# Editing a nanobody against an Acinetobacter hydrolase

The target is an RBBP9/YdeN family alpha/beta hydrolase from Acinetobacter.

Target sequence: MDKHTFFVAHSLGCITLLDYLAQSKFQQIGGVVCVSGFSERLKALPQLDGYILATKKDFSFKNKILHGQMFISDHDQYVPKELSLTLAQELNFAYTVIPNAGHFLASDGYIEFPQLLDWLRNATEAHD

Starting nanobody, numbered sequentially along the chain: QVQLVESGGGLVQPGRSLRLSCAASGYSIRLNLMAWYRQAPGKQRELVASINNDGSTNYADSVKGRFTISRDNGKNTVYLQMNSLKPEDTAVYYCNVMNRNYWGQGTQVTVSS

Folding the sequences together gives this model.
Amino acid sequence: MDKHTFFVAHSLGCITLLDYLAQSKFQQIGGVVCVSGFSERLKALPQLDGYILATKKDFSFKNKILHGQMFISDHDQYVPKELSLTLAQELNFAYTVIPNAGHFLASDGYIEFPQLLDWLRNATEAHD
Amino acid sequence: QVQLVESGGGLVQPGRSLRLSCAASGYSIRLNLMAWYRQAPGKQRELVASINNDGSTNYADSVKGRFTISRDNGKNTVYLQMNSLKPEDTAVYYCNVMNRNYWGQGTQVTVSS
Repeated sequence: MDKHTFFVAHSLGCITLLDYLAQSKFQQIGGVVCVSGFSERLKALPQLDGYILATKKDFSFKNKILHGQMFISDHDQYVPKELSLTLAQELNFAYTVIPNAGHFLASDGYIEFPQLLDWLRNATEAHD
Repeated sequence: QVQLVESGGGLVQPGRSLRLSCAASGYSIRLNLMAWYRQAPGKQRELVASINNDGSTNYADSVKGRFTISRDNGKNTVYLQMNSLKPEDTAVYYCNVMNRNYWGQGTQVTVSS
């Protein structure tokens, strides 16, 4: 893993990625994007509680991430906006709240995600 | 080689203004949450202001209405406009890329009657 390595994760995948990075040895990576990320229990999905509790909340690896971004929906039926904002604050990531994005699913209109693509283009070019 | 270089500090009388600059090199700041911190002698470093990549800002209560953080991504630079300076604003001011542990060497601001 190096400055050309980028990760994009959605929903529960965000804490899976963060837990993996916390246990990994690396000098730095180019970027991490979290889409509707969270690190706390979800009322809508209590079956995830055991998995969520098993992940660590030590994000000290964040200083090895060149660019971090959280994309947040203002009306996610699974992930309250406040939980995504809290995680972004713990990571000291930049964030964008997108109106009416649902849970960023295809059924929510996210067959394409131009804000994410634009972010990735800019982040990969920032290393040149 | 990533560098953050703060400038614009100095000795000023209470009620005056200073503008701090933080020039980044070796690292593009346009995608990151950026911040100014300060540290007075014998005190912990404290957050003064932060600015998101979309330009939205946040301020410590002690500086609201007096200080303004801004950024110019084309110049890879962050600014802190400090108006109505008070003796309690005396500190070394540091620029920071918040998710990164990149700090400049700081610039001294001294407000003395």

Every structure and binding outcome here is computed, and none has been measured.

## 1. N99Q

What would you expect from N99Q in the binder?

Result: A predicted improvement.

In CDR3, N99 hydrogen-bonds to the backbone of target K62, N63 and I65 and rests against N92. The longer glutamine bonds to the backbone of target K62 and L91 and packs against I65 and F93. Its extra reach seems to suit this site, even though binder R30 loses its bond to the backbone of target N122. This variant becomes the current lead.

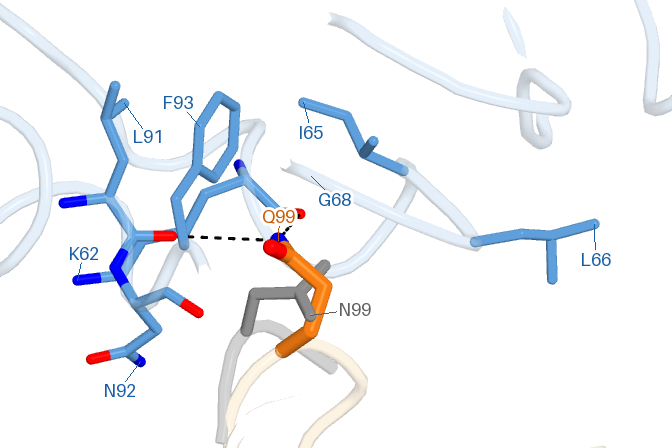
N99Q near target K62, I65, L91 and F93, with the old side chain gray, the new one orange and target residues blue. Only one of the repeated predictions is pictured each time, with dashes for its possible hydrogen bonds; the text follows the consensus of the predictions, so the two can differ.

## 2. R30Q+Q99Y

Does R30Q+Q99Y give the target a stronger partner than the current lead?

Result: No, a far weaker one is predicted.

In the lead, R30 of CDR1 bonds to and packs against target N122, while Q99 bonds to the target backbone. The variant has no reliable bound arrangement. A bulky tyrosine may not fit where the amide does, but either substitution could be responsible.

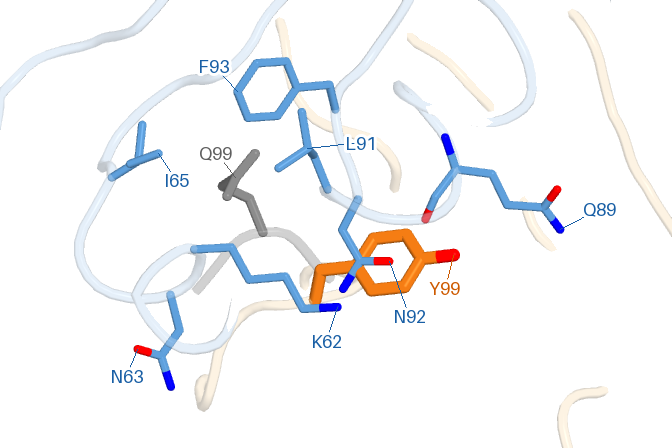
Q99Y, overlaid on the lead's pose, near target K62, I65, L91 and F93.

## 3. S28L+N52G

Gain, loss or no change from S28L+N52G?

Result: A large predicted loss.

S28 in CDR1 only grazes target H67, whereas N52 in CDR2 packs against target Y95 and bonds to its backbone. Glycine removes that side chain, making N52G the likelier cause, though the variant cannot be placed confidently and the effects are not separated.

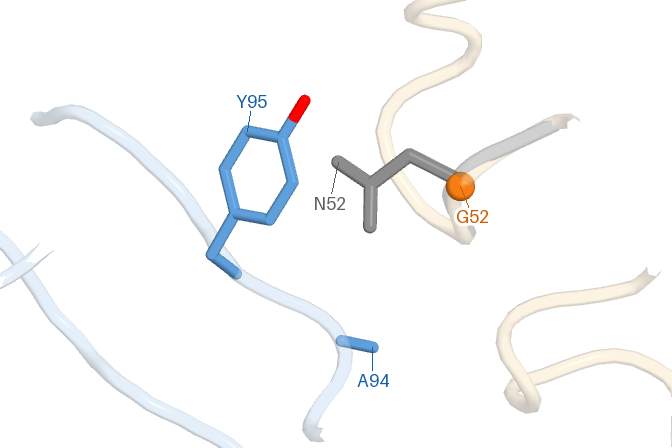
N52G, overlaid on the lead's pose, beside target A94 and Y95.

## 4. N32I+N53Y

Would N32I+N53Y be preferred over the current lead?

Result: No, the lead is predicted to bind far better.

N32 in CDR1 bonds to target H67 and the L66 backbone. N53 in CDR2 bonds to target Q69 and lies against A94. Isoleucine's side chain cannot hydrogen-bond and tyrosine needs more room, so either might explain why no convincing complex emerges.

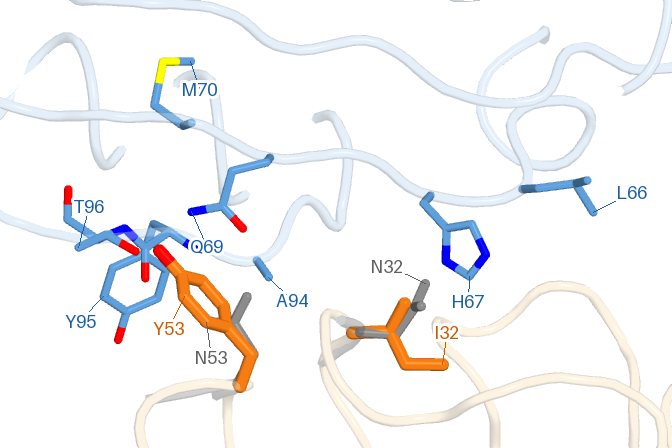
N32I+N53Y, overlaid on the lead's pose, near target L66, H67, Q69 and A94.

## 5. S28R

Is binding stronger or weaker with S28R?

Result: Neither; it is predicted to be about equal.

Serine skims target H67, while arginine packs against target A126. That contact brings no evident benefit by itself, and the lead stays unchanged.

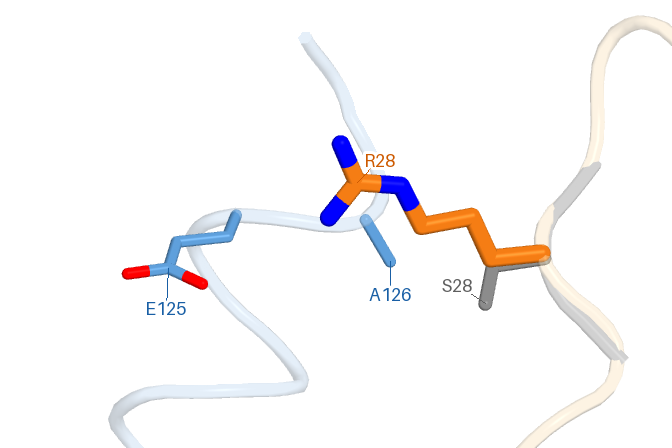
S28R beside target E125 and A126.

## 6. N52D

What outcome would you anticipate from N52D?

Result: A steep decline in predicted binding.

Aspartate keeps asparagine's shape but swaps a hydrogen-bond donor for a negative charge. No dependable pose is found, suggesting that the contact with the backbone of target Y95 needs the neutral amide.

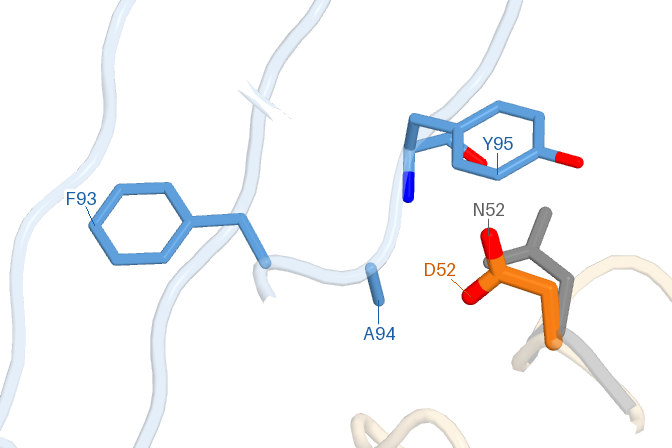
N52D, overlaid on the lead's pose, near target F93, A94 and Y95.

## 7. N58D

Does N58D make the nanobody a stronger partner?

Result: No, a weaker one is predicted.

This CDR2 position makes no lasting contact with the target as either residue. The substitution adds a negative charge, but the contacts do not explain the decline.

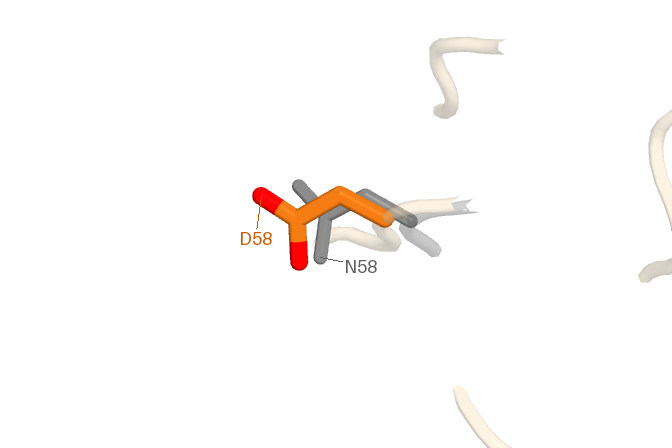
N58D, with no target residue close enough to draw.

## 8. R100K

Does R100K bring a gain, a loss or no change?

Result: A predicted loss.

R100 in CDR3 bonds to the backbone of target N63 and rests on L66. Lysine preserves the charge and those contacts, and also packs against target N63. Nothing in these contacts accounts for the loss.

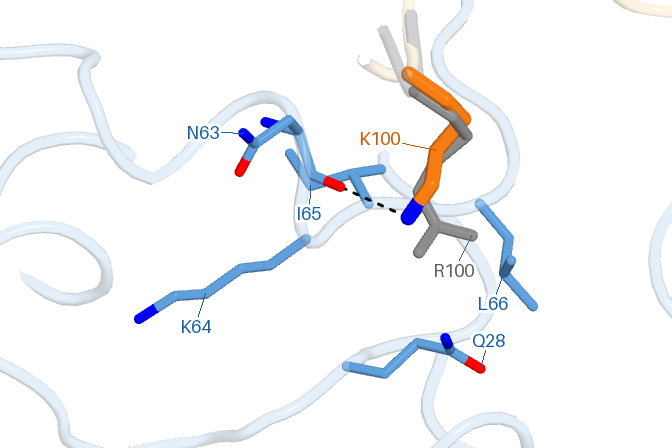
R100K near target N63, I65 and L66.

## 9. N52K+S56G

Would N52K+S56G engage the target better than the current lead?

Result: No, the prediction strongly favors the lead.

Both CDR2 positions face target Y95, which N52 bonds to and S56 merely brushes. The variant finds no trustworthy pose. Losing the amide is a plausible cause, although glycine could also loosen the loop.

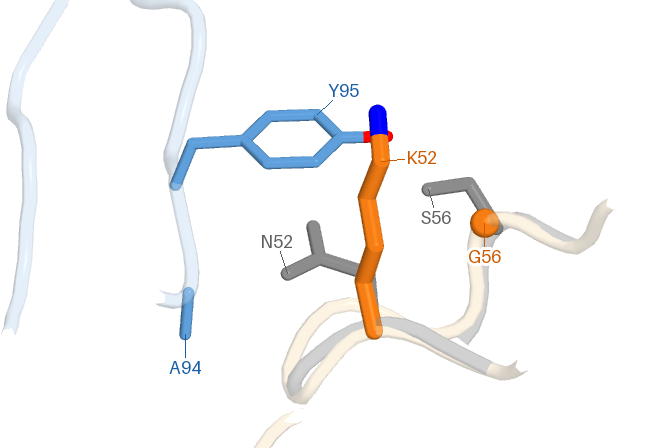
N52K+S56G, overlaid on the lead's pose, beside target A94 and Y95.

## 10. N52M+R100W

Which word fits binding with N52M+R100W: stronger or weaker?

Result: Much weaker, by prediction.

Methionine's side chain cannot reproduce N52's bond to target Y95, and tryptophan puts a rigid ring system where arginine meets target N63 and L66. Either could be disruptive, and the variant's placement is too uncertain to show new contacts.

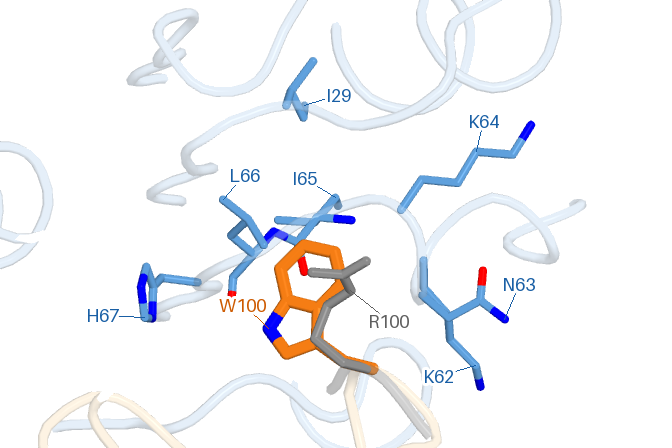
R100W, overlaid on the lead's pose, near target N63, I65 and L66.

## 11. L31V

If you tried L31V, what would you expect?

Result: A large predicted decline.

L31 in CDR1 nestles among target H67, W119, N122 and A123, where a strand meets a helix. Valine is also hydrophobic, yet gives no confident complex. Being shorter and branched closer to the backbone, it probably cannot fill the same space.

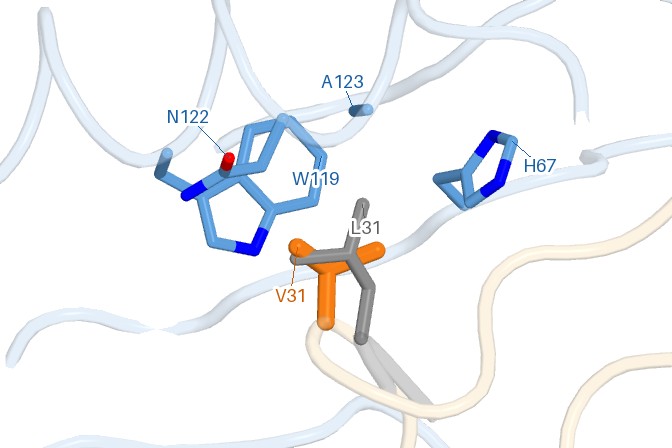
L31V among target H67, W119, N122 and A123.

## 12. N52K

Does N52K alone give the target a stronger partner?

Result: No, a far weaker one is predicted.

Again no reliable pose emerges, so lysine is damaging even without S56G. A long, charged side chain seems a poor replacement for the compact amide against target Y95.

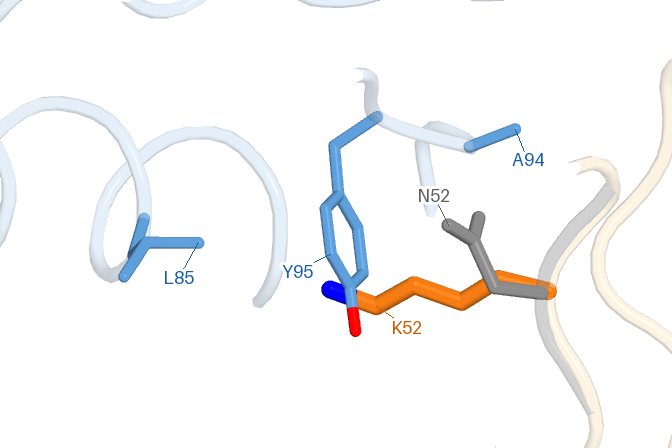
N52K, overlaid on the lead's pose, near target L85, A94 and Y95.

## 13. M98A+R100G

Gain, loss or no change from M98A+R100G?

Result: A large predicted loss.

In CDR3, A98 retains methionine's packing and backbone hydrogen bond with target N92. G100 loses the bond to target N63 and the packing against L66, leaving only glancing contacts. Binder Q99 gains a bond to the backbone of target I65, but binder N32 loses its bond to target L66. Trimming both side chains may leave the loop too flexible, though neither substitution is tested alone.

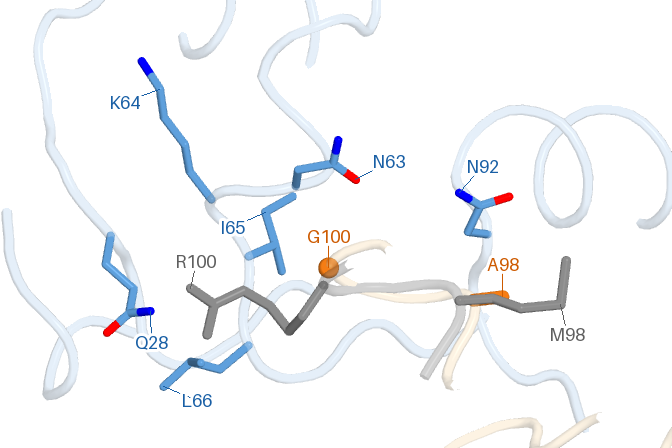
M98A+R100G near target N63, I65, L66 and N92.

## 14. S28R+R100T

Would S28R+R100T be preferred over the current lead?

Result: Yes, it is predicted to bind better.

R28 again meets target A126, while T100 gives up the bond to target N63 and only brushes N63, I65 and L66. Binder Q99 now packs against target K62 and bonds backbone to backbone with N63, losing its K62 bond and I65 packing. Binder L33 gains contact with target A94, and binder M98 loses its bond to target N92.

Since S28R alone is neutral, the gain probably comes from R100T or the pairing, perhaps because the smaller threonine lets CDR3 resettle. Both substitutions carry forward.

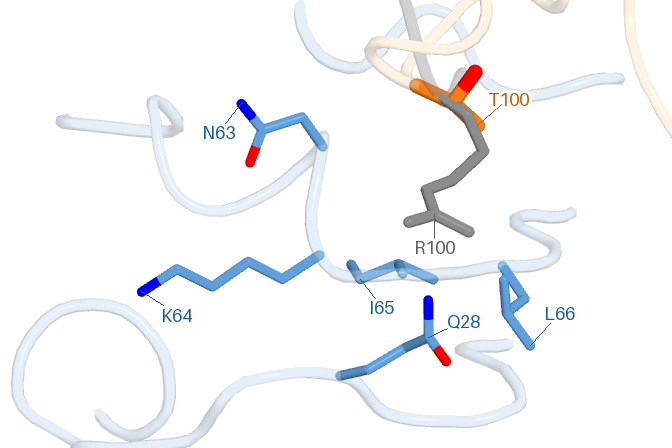
R100T near target N63, I65 and L66.

## 15. M98P

Stronger or weaker binding with M98P?

Result: Stronger, by prediction.

Proline keeps the packing against target N92 and restores the backbone hydrogen bond to it. Binder Q99 again bonds to the backbone of target K62 and L91 and packs against I65, giving up its K62 packing and N63 bond. Binder L33 loses contact with target A94. Proline's ring restricts the backbone, which may hold CDR3 in a useful shape. M98P joins the current lead.

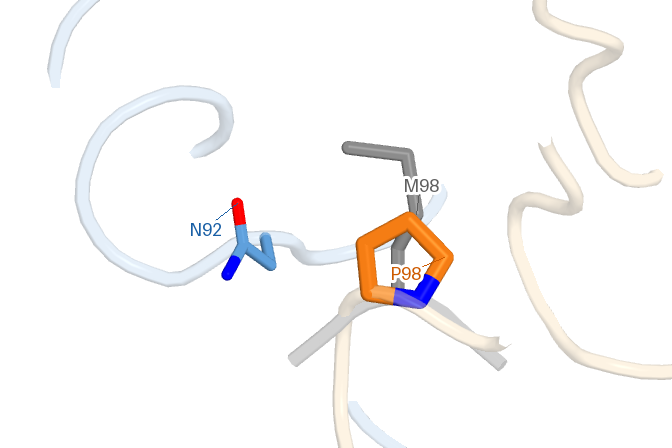
M98P beside target N92.

## 16. N52S

What would you anticipate from N52S?

Result: A large decline in predicted binding.

Serine only grazes target A94 and Y95, losing asparagine's packing and its bond to the Y95 backbone. It is polar but apparently too short, and the lead stands.

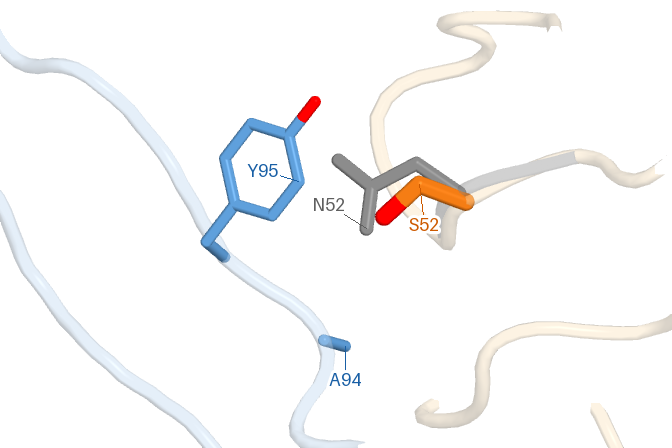
N52S beside target A94 and Y95.

## The final design

The best design carries S28R+M98P+N99Q+R100T. It is predicted to bind far better than the starting nanobody, with a confidently modelled interface.

Final sequence: QVQLVESGGGLVQPGRSLRLSCAASGYRIRLNLMAWYRQAPGKQRELVASINNDGSTNYADSVKGRFTISRDNGKNTVYLQMNSLKPEDTAVYYCNVPQTNYWGQGTQVTVSS

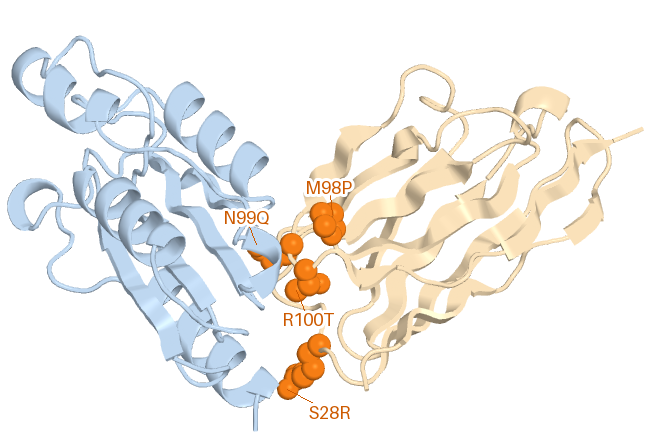
The final complex, with the target pale blue, the binder pale orange and side chains that differ from the start as orange spheres.

## What this target wants from a binder

The predictions favor neutral amides of the right length to reach the target's exposed backbone. Binder N52, against target Y95, is the clearest case: aspartate, lysine and serine each fare far worse, as do paired substitutions containing glycine or methionine. At binder position 99 the longer glutamine is preferred, bonding in the final model to the backbone of target K62, G68 and L91.

In CDR1, the models favor leucine over valine at position 31, against target H67, W119, N122 and A123. Binder N32 and N53 supply hydrogen bonds that look worth keeping, though they are only changed together. Binder Y27 contacts target L66 and H67 but is untested, and arginine at binder position 28 is neutral alone.

In CDR3, the predictions favor proline at 98 and, alongside R28, threonine at 100. They argue against N58D, R100K and the combined trimming of M98A+R100G. Every variant that introduces a large aromatic also fares poorly, although each carries a second substitution that could share the blame.